The binder covers a mostly helical surface of a carboxymuconolactone decarboxylase family protein from Salinimicrobium, where nonpolar side chains lie among polar and charged ones. The binder is a 69-residue minibinder that presents two helices to this surface. All structures and changes in binding described here are computed, and none was measured in the lab.

Target sequence: MEEKIQHSKFTLCAIKGIQELDNCLDHCTIERSLLELIKLRASQIYDCEQCREMHTREARTTGYTLQRLFALKNWRESDEFNDREKAALAWTEAITSSSRQAAVDILHDDIRKIFDEQELVAITMAVTTVDSWSRLSLTVRSFEDLADVGE

Starting binder: MSENMTEEEIEEIIEEIVEEVVEELQREHLEANGLPPDVPNANASPRIQFAAQFLRRLLRAILRALARR

This is the structural model for those sequences.
């Protein structure tokens, strides 16, 4: 028992650490509905099923309809999102892009017209939190797949 | 040398650990928001329940690896 608990001590610390990143967002000025929209978009980009399910549900509790959330993958062409939402989604895609430095450089001045520096950090941290859960999910799934095969 | 755990024993260990962690995270969340402390784990916030799901998956993988040694 105690030996098994010691082996999992790092795991507990890591999970708490990721949760604390998310908890810090309670102290930012960005509305919860927008944070959940950002997290859902990041969940789609990282292809994290658990993340998508959770953030779809949470976005709905803040007032987003399923119709609006279905439009999220094509938000640029949709009239379902206002300028503030589109700016946050643009930043989300820029910082997750394979060419993220160039995308961020192009977008930064336009984004700063809508979000201040602390708000951009918050948007970035919301995306980072989803990234962390997504990477952990891939790692855990790798262990689960090997256990099923390597029996 | 007491590491020959069954799947049932693994799940019992996981539940015990997860329950304690959820209580701790919930207590910290409630205190940070000035809310009453004694909320059952079943009513923990969705964010805490989500973290608990990842913890269960990760602990299960680790404990199964240890049981194979």
């Amino acid at each position: 028992m105690e030996e098994k608990i010691q082996h999992s001590k790092f795991t507990l610390c890591a999970i708490k650490g990721i949760q604390e990143l998310d908890n810090c967002l309670d102290h930012c000025t960005i509305e919860r509905s927008l944070l959940e929209l950002i997290k859902l978009r990041a969940s789609q980009i990282y292809d994290c099923e658990q993340c998508r399910e959770m953030h779809t549900r949470e976005a709905r509790t803040t007032g987003y309809t399923l119709q609006r959330l279905f439009a999220l993958k094509n938000w640029r062409e949709s009239d379902e999102f206002n300028d503030r939402e589109k700016a946050a989604l643009a930043w989300t895609e820029a910082i997750t892009s394979s060419s993220r430095q160039a995308a961020v450089d192009i977008l930064h001045d336009d984004i700063r017209k809508i979000f201040d520096e602390q708000e951009l950090v918050a948007i970035t941290m919301a995306v980072t939190t989803v990234d962390s859960w997504s990477r952990l999910s891939l790692t855990v799934r790798s262990f689960e797949d090997l256990a099923d095969v390597g029996e | 040398m007491s590491e020959n755990m069954t799947e049932e024993e693994i799940e019992e260990i996981i539940e015990e650990i997860v329950e304690e962690v959820v209580e701790e995270l919930q207590r910290e969340h409630l205190e940070a928001n000035g809310l009453p402390p004694d909320v059952p784990n079943a009513n923990a916030s969705p964010r805490i329940q989500f973290a608990a799901q990842f913890l269960r998956r990760l602990l299960r993988a680790i404990l199964r690896a240890l049981a194979r040694r």

Each mutant is made from, and compared with, the best design so far, called the parent. Changes always refer to binder residues.

## Mutant 1

Should R47->S, F50->E and F54->A make the binder hold the target less well than the parent does? Yes, predicted binding is worse. All three sit in the second helix. The parent's R47 forms salt bridges with target D22 and D26, while F50 and F54 both rest against target W133. The mutant cannot be placed reliably, plausibly because it gives up both the charge pairing and much nonpolar surface.

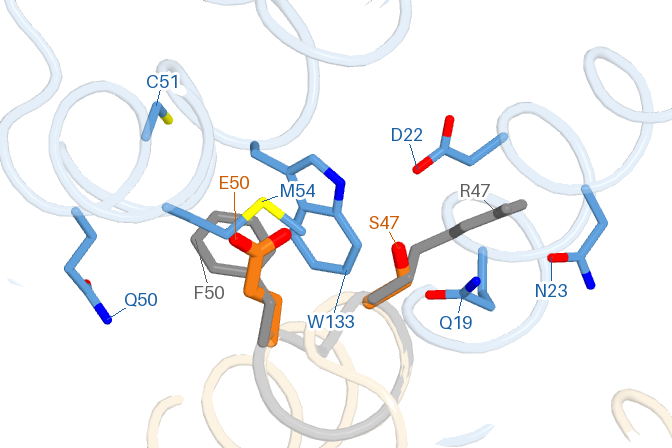
R47->S and F50->E near target D22, M54 and W133, with the mutant laid onto the parent's pose; old side chains are gray, new ones orange and target residues blue. These views use one predicted model apiece and draw its polar contacts as dashes; the text goes by what most predictions agree on, which may be fewer bonds.

## Mutant 2

Do E24->L, P46->Q and R47->Y make it bind better? No, it is predicted to bind worse. In the parent, first-helix E24 pairs with target K16, and second-helix P46 touches target E58. The new arrangement is uncertain, but neither leucine nor tyrosine can make the salt bridges of E24 and R47.

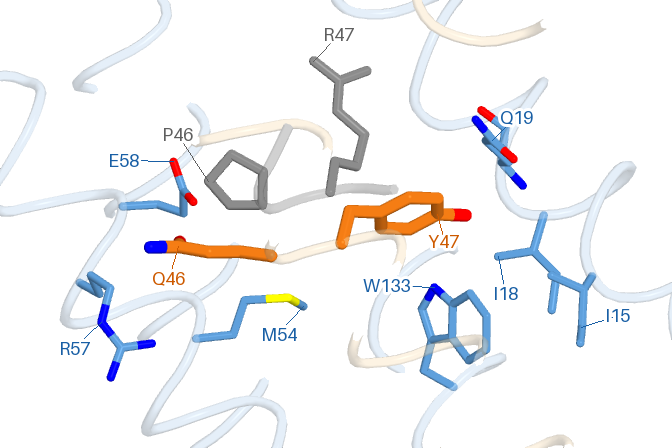
R47->Y and P46->Q, with target Q19, M54 and E58.

## Mutant 3

What impact do L25->K and A51->K have on binding strength? The computed strength decreases. First-helix L25 lies against target K16 and Q19, and the small A51 against target W133. No dependable pose emerges. One lysine may be repelled by target K16, and the other may be too long and polar for the space beside the tryptophan.

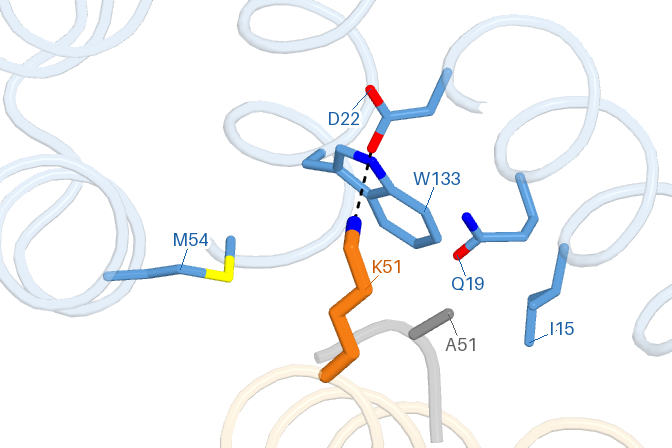
A51->K, with target I15, M54 and W133.

## Mutant 4

Is the interaction likely to be reinforced by E3->Y, F54->V and R57->L? No, the prediction has it undermined. The binder's E3, in a loop, has no lasting contact, but its R57 hydrogen-bonds to target Q50 and pairs with target E144. Leucine can do neither, and valine probably falls short of the patch F54 covers. The mutant's position is unresolved, so these are inferences from the parent.

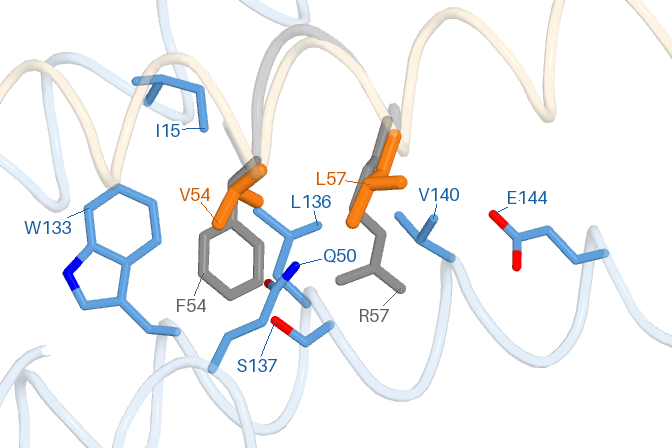
F54->V and R57->L, with target Q50, W133, L136 and E144.

## Mutant 5

What would you anticipate from E16->L, P46->R and L59->H? Essentially no change in predicted binding. R46 adds a salt bridge to target E58, but also approaches the like charge of target R32. Binder positions 16 and 59 hardly engage the target either way. Elsewhere, contacts with target T11 and L12 are lost as others form with H27, F143 and E144, so gains and losses may cancel.

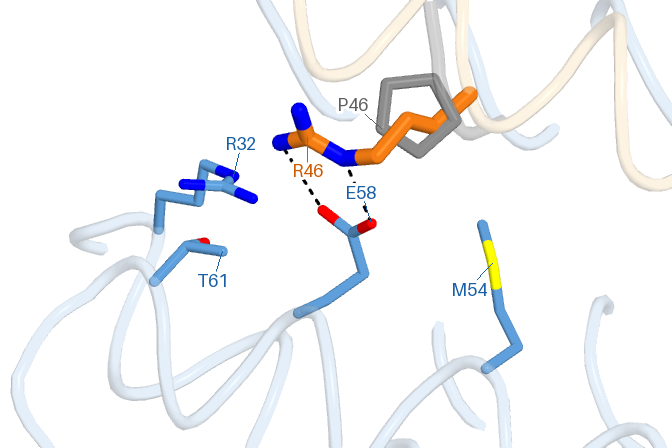
P46->R, with target R32, M54 and E58.

## Mutant 6

Do M5->F, I48->E and L59->A help or harm? They harm predicted binding. The parent's loop residue M5 touches target K4, while I48 and L59 only graze target Q19 and S8. Such light contacts do not explain the decline, and the mutant yields no trustworthy pose.

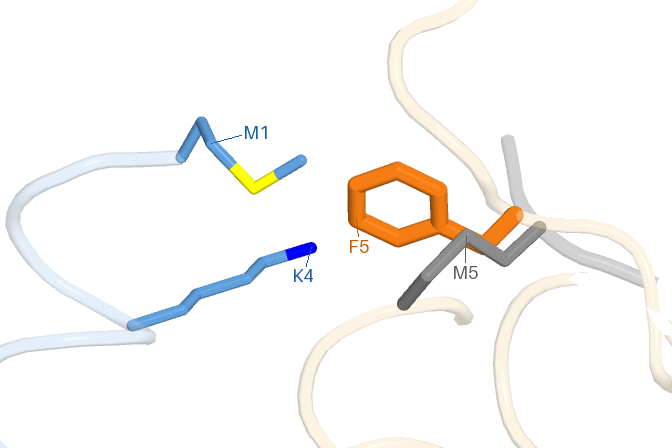
M5->F, with target M1 and K4.

## Mutant 7

Would you expect weaker binding with R47->K, F50->A and L66->F? Yes, the mutant is modelled as weaker, and its placement is unclear. Lysine keeps the charge of R47 but offers fewer ways to hydrogen-bond. Alanine removes a ring that touches target Q50, C51, M54 and W133. Phenylalanine adds bulk where L66 meets target K4 and H7. Any of these could contribute.

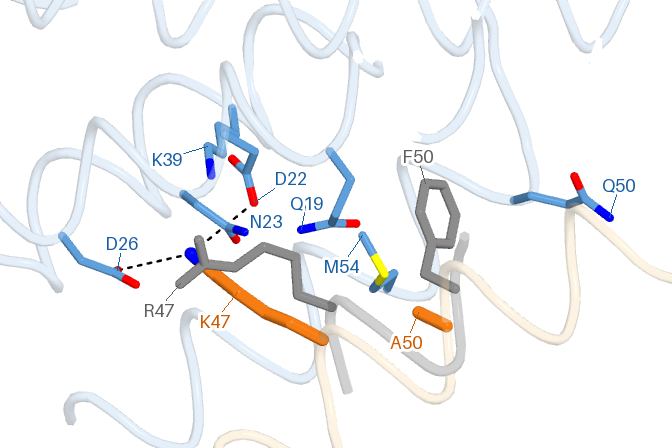
R47->K and F50->A, with target D22, D26, Q50 and M54.

## Mutant 8

Does binding go up with L25->G and F54->M? No, it is predicted to stay about the same. Glycine gives up the contacts of L25 with target K16 and Q19. Methionine loses target Q50 but still lies against target W133, L136 and S137, suggesting that a long, flexible nonpolar chain can stand in for the ring.

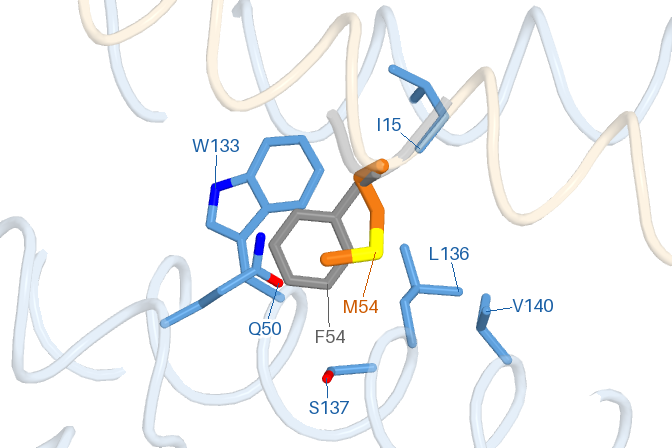
F54->M, with target Q50, W133, L136 and S137.

## Mutant 9

How do E3->R, F50->R and I62->L affect binding strength? It falls in the prediction. Binder position 3 has no stable contact to lose, and leucine is a mild substitute for I62, which touches target T11. The likeliest cost is a charge where F50 meets target M54 and W133, though no reliable pose confirms this.

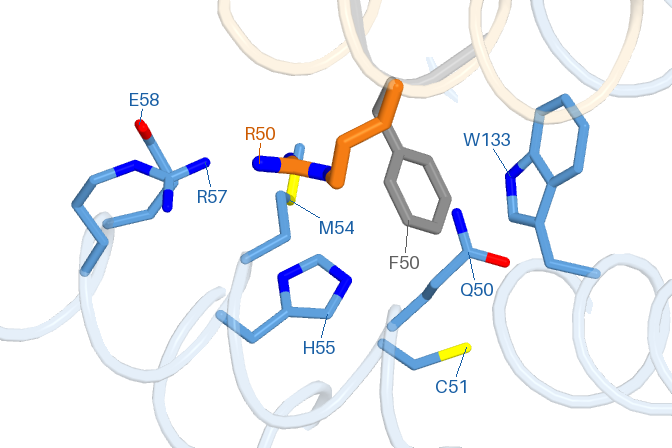
F50->R near target C51, M54 and W133, with the mutant laid onto the parent's pose.

## Mutant 10

Are V21->I, E28->D and L55->H likely to strengthen the interaction? No, they are expected to weaken it. In the parent, V21 and L55 meet target L12 from opposite helices, L55 also touches target I15, and E28 pairs with target K16. The mutant's docking is uncertain. Histidine may be too polar for this spot, and aspartate too short for the salt bridge.

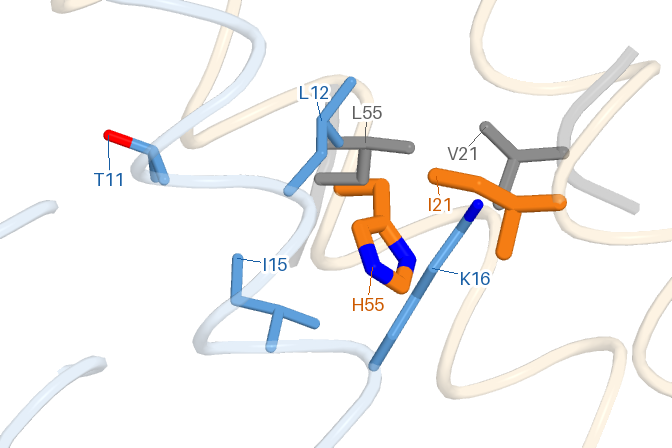
L55->H and V21->I, with target L12, I15 and K16.

## Mutant 11

If you tried Q53->L and R68->Y, what would happen? Predicted binding is about level, though doubtfully so, since the mutant has no well-defined pose. Leucine cannot keep the hydrogen bond from Q53 to target Q50, and tyrosine replaces a residue near the binder's end that touches target A147. Neither contact appears decisive, and the starting design remains the parent.

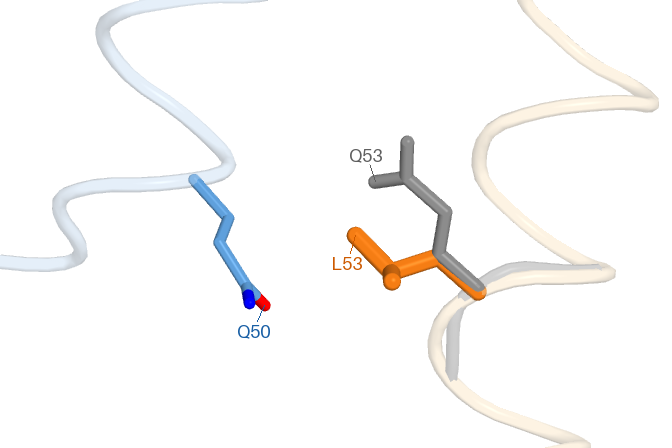
Q53->L, with target Q50.

## Mutant 12

Put plainly, do N33->R and F54->M help or harm? They help, with a large predicted gain. First-helix N33 has no regular partner, whereas R33 forms a salt bridge with target D26, despite the nearby positive charge of target R32. The binder's M54 trades target Q50 for I15 and keeps W133, L136 and S137. Binder A32 and I48 also settle against target N23 and Q19.

Since F54->M brings no gain in mutant 8, the arginine is a tempting explanation, but L25->G could have masked a benefit there. Both changes are carried forward in the new parent.

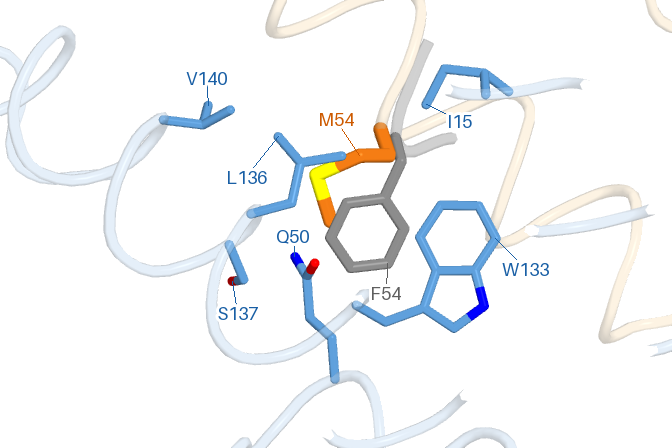
F54->M, with target I15, W133, L136 and S137.

## Mutant 13

Should P46->Y, F50->M and I62->H leave binding below the new parent's? Yes, it is computed to be worse. Y46 keeps target E58 but loses target R57, and H62 shifts from target T11 to H7. M50 has the same neighbours as the ring it replaces, though it may fill the space less well. First-helix contacts with target L12, N23 and R32 also disappear.

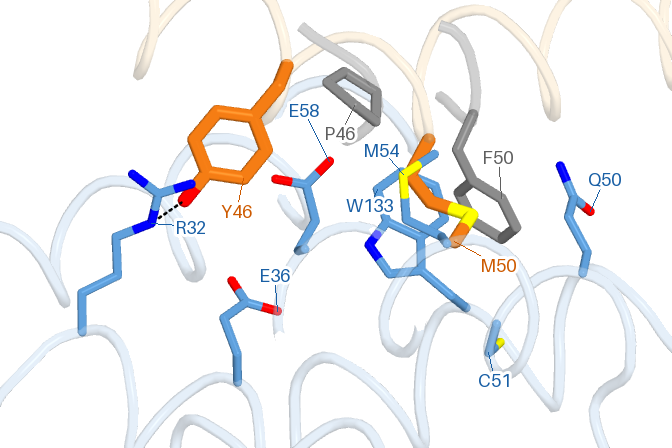
F50->M and P46->Y, with target C51, M54, E58 and W133.

## Mutant 14

Is binding better with E24->N, R47->F and L55->F? No, it is predicted to be far worse. N24 loses the salt bridge to target K16. F47 touches target D22 and M54 but cannot pair with target D22 and D26 as arginine does. F55 adds target S8 and T11 to its neighbours, yet the extra surface apparently cannot make up for the lost charge pairs.

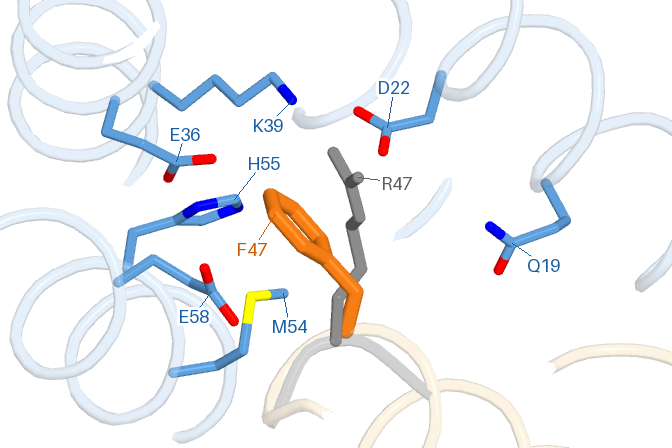
R47->F, with target D22, E36, M54 and E58.

## Mutant 15

What do P46->V, R47->K and I48->F do to binding strength? The modelled strength decreases. V46 loses contact with target R57 and E58, while F48 stays beside target Q19. K47 pairs with target D26 and hydrogen-bonds to N23, but lets go of D22 and E58. Positive charge alone may not reproduce what arginine does here.

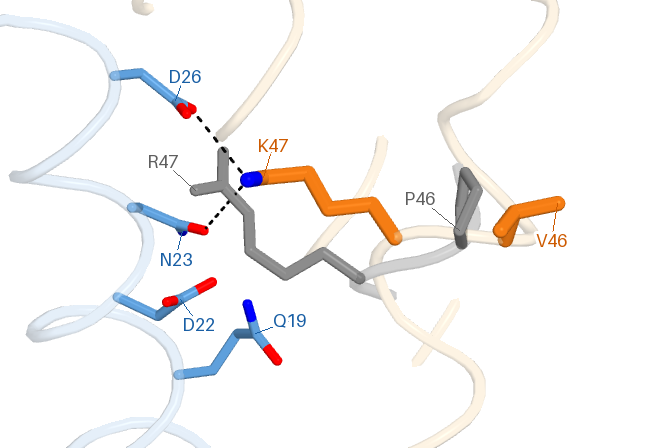
R47->K and P46->V near target D22, N23 and D26, with the parent laid onto the mutant's pose.

## Mutant 16

Might I17->T, A32->Y and R33->Q reinforce the interaction? No, it is likely undermined, according to the prediction. T17 still touches target I5 and L12, and Y32 spreads across target E20, N23, C24 and H27. However, Q33 reduces the salt bridge with target D26 to a hydrogen bond, and binder R47 and I48 come away from target Q19. The bulky tyrosine may be nudging the binder aside.

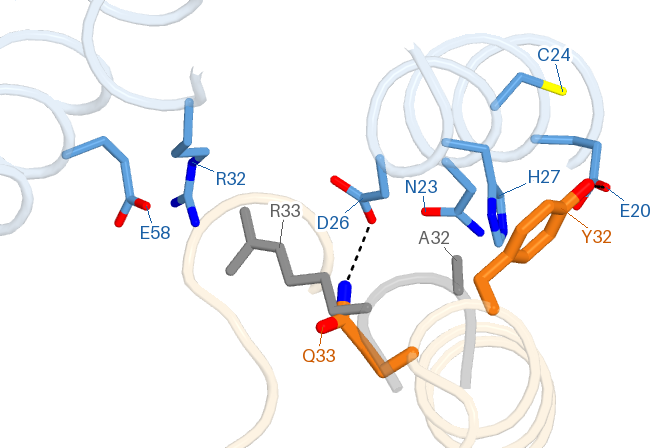
A32->Y and R33->Q, with target E20, N23, D26 and H27.

## Mutant 17

What outcome would you anticipate for M1->S, H29->K and A32->S? A predicted improvement. The binder's first residue stays clear of the target. H29 only brushes target Q19 and N23, whereas K29 forms salt bridges with target D22 and D26. S32 keeps alanine's contact with target N23 and adds a hydrogen bond to D26. Both plausibly suit this acidic patch, and the mutant becomes the parent with all three changes.

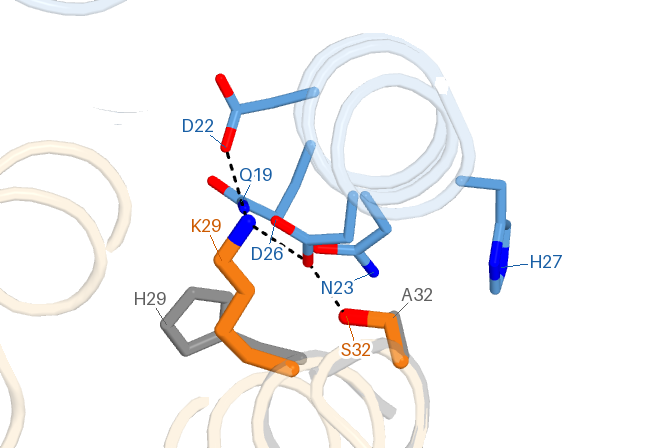
A32->S and H29->K, with target D22, N23 and D26.

## Mutant 18

Do V21->A, P46->I and A61->H help or harm? Neither, really, as predicted binding holds about steady. I46 adds target M54 to its neighbours, and second-helix H61 reaches target E144 as well as F143. Meanwhile A21 loses target K16, and binder I17 loses target L12. These shifts may offset each other, and the parent stays.

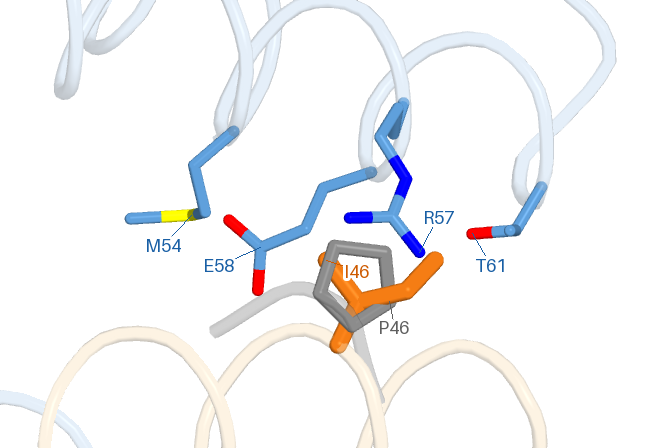
P46->I, with target M54, R57 and E58.

## Mutant 19

Should L25->M, E28->A and A61->H bind worse than the parent? No, this mutant is predicted to bind better. M25 keeps target Q19 but loses K16, and H61 again reaches target F143 and E144. A28 removes a negative charge close to target E20, which probably eases repulsion. Binder K29 also gains a hydrogen bond to target N23, and R47 a salt bridge to target E58. No change is tested alone, and all three are kept.

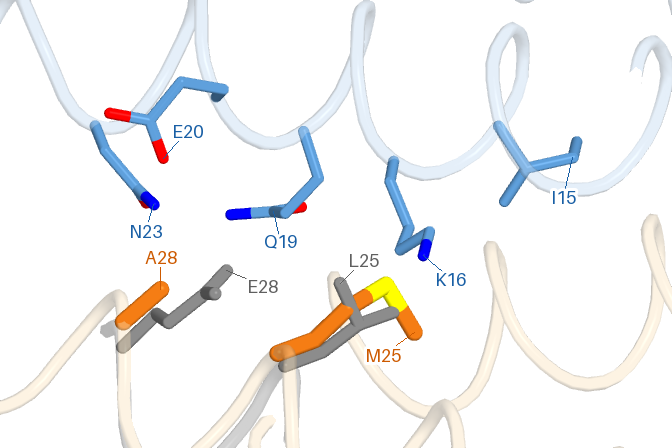
L25->M and E28->A, with target K16, Q19, E20 and N23.

## What this target wants

Mutant 19 is the best design overall, with a confidently modelled interface and far better predicted binding than the start. It carries M1->S, L25->M, E28->A, H29->K, A32->S, N33->R, F54->M and A61->H.

Final binder: SSENMTEEEIEEIIEEIVEEVVEEMQRAKLESRGLPPDVPNANASPRIQFAAQMLRRLLRHILRALARR

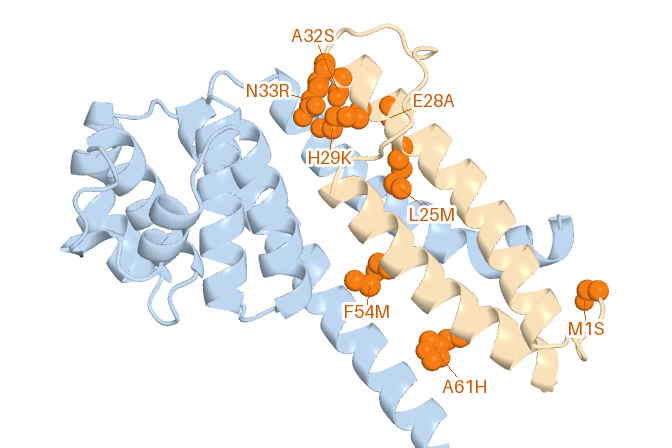
The final complex, with the target pale blue, the binder pale orange and side chains that differ from the start as orange spheres.

The predictions favor a nonpolar core on the binder's second helix. F50, a small A51 and a long side chain such as methionine at 54 surround target W133, while L55 and L58 cover target L12, I15, L136 and V140.

Around that core, they favor complementary charges. Binder K29, R33 and R47, assisted by a small hydrogen-bonding S32, engage the acidic target residues D22, D26, E36 and E58. Binder E24 pairs with target K16, and binder R57 with target E144. A neutral residue at binder position 28 avoids a like charge beside target E20.

The predictions argue against putting charges into the core, shrinking binder position 50 or 54 to a short side chain, or replacing R47, even with lysine. Since every mutant combines several changes, these preferences are inferred from patterns across the designs.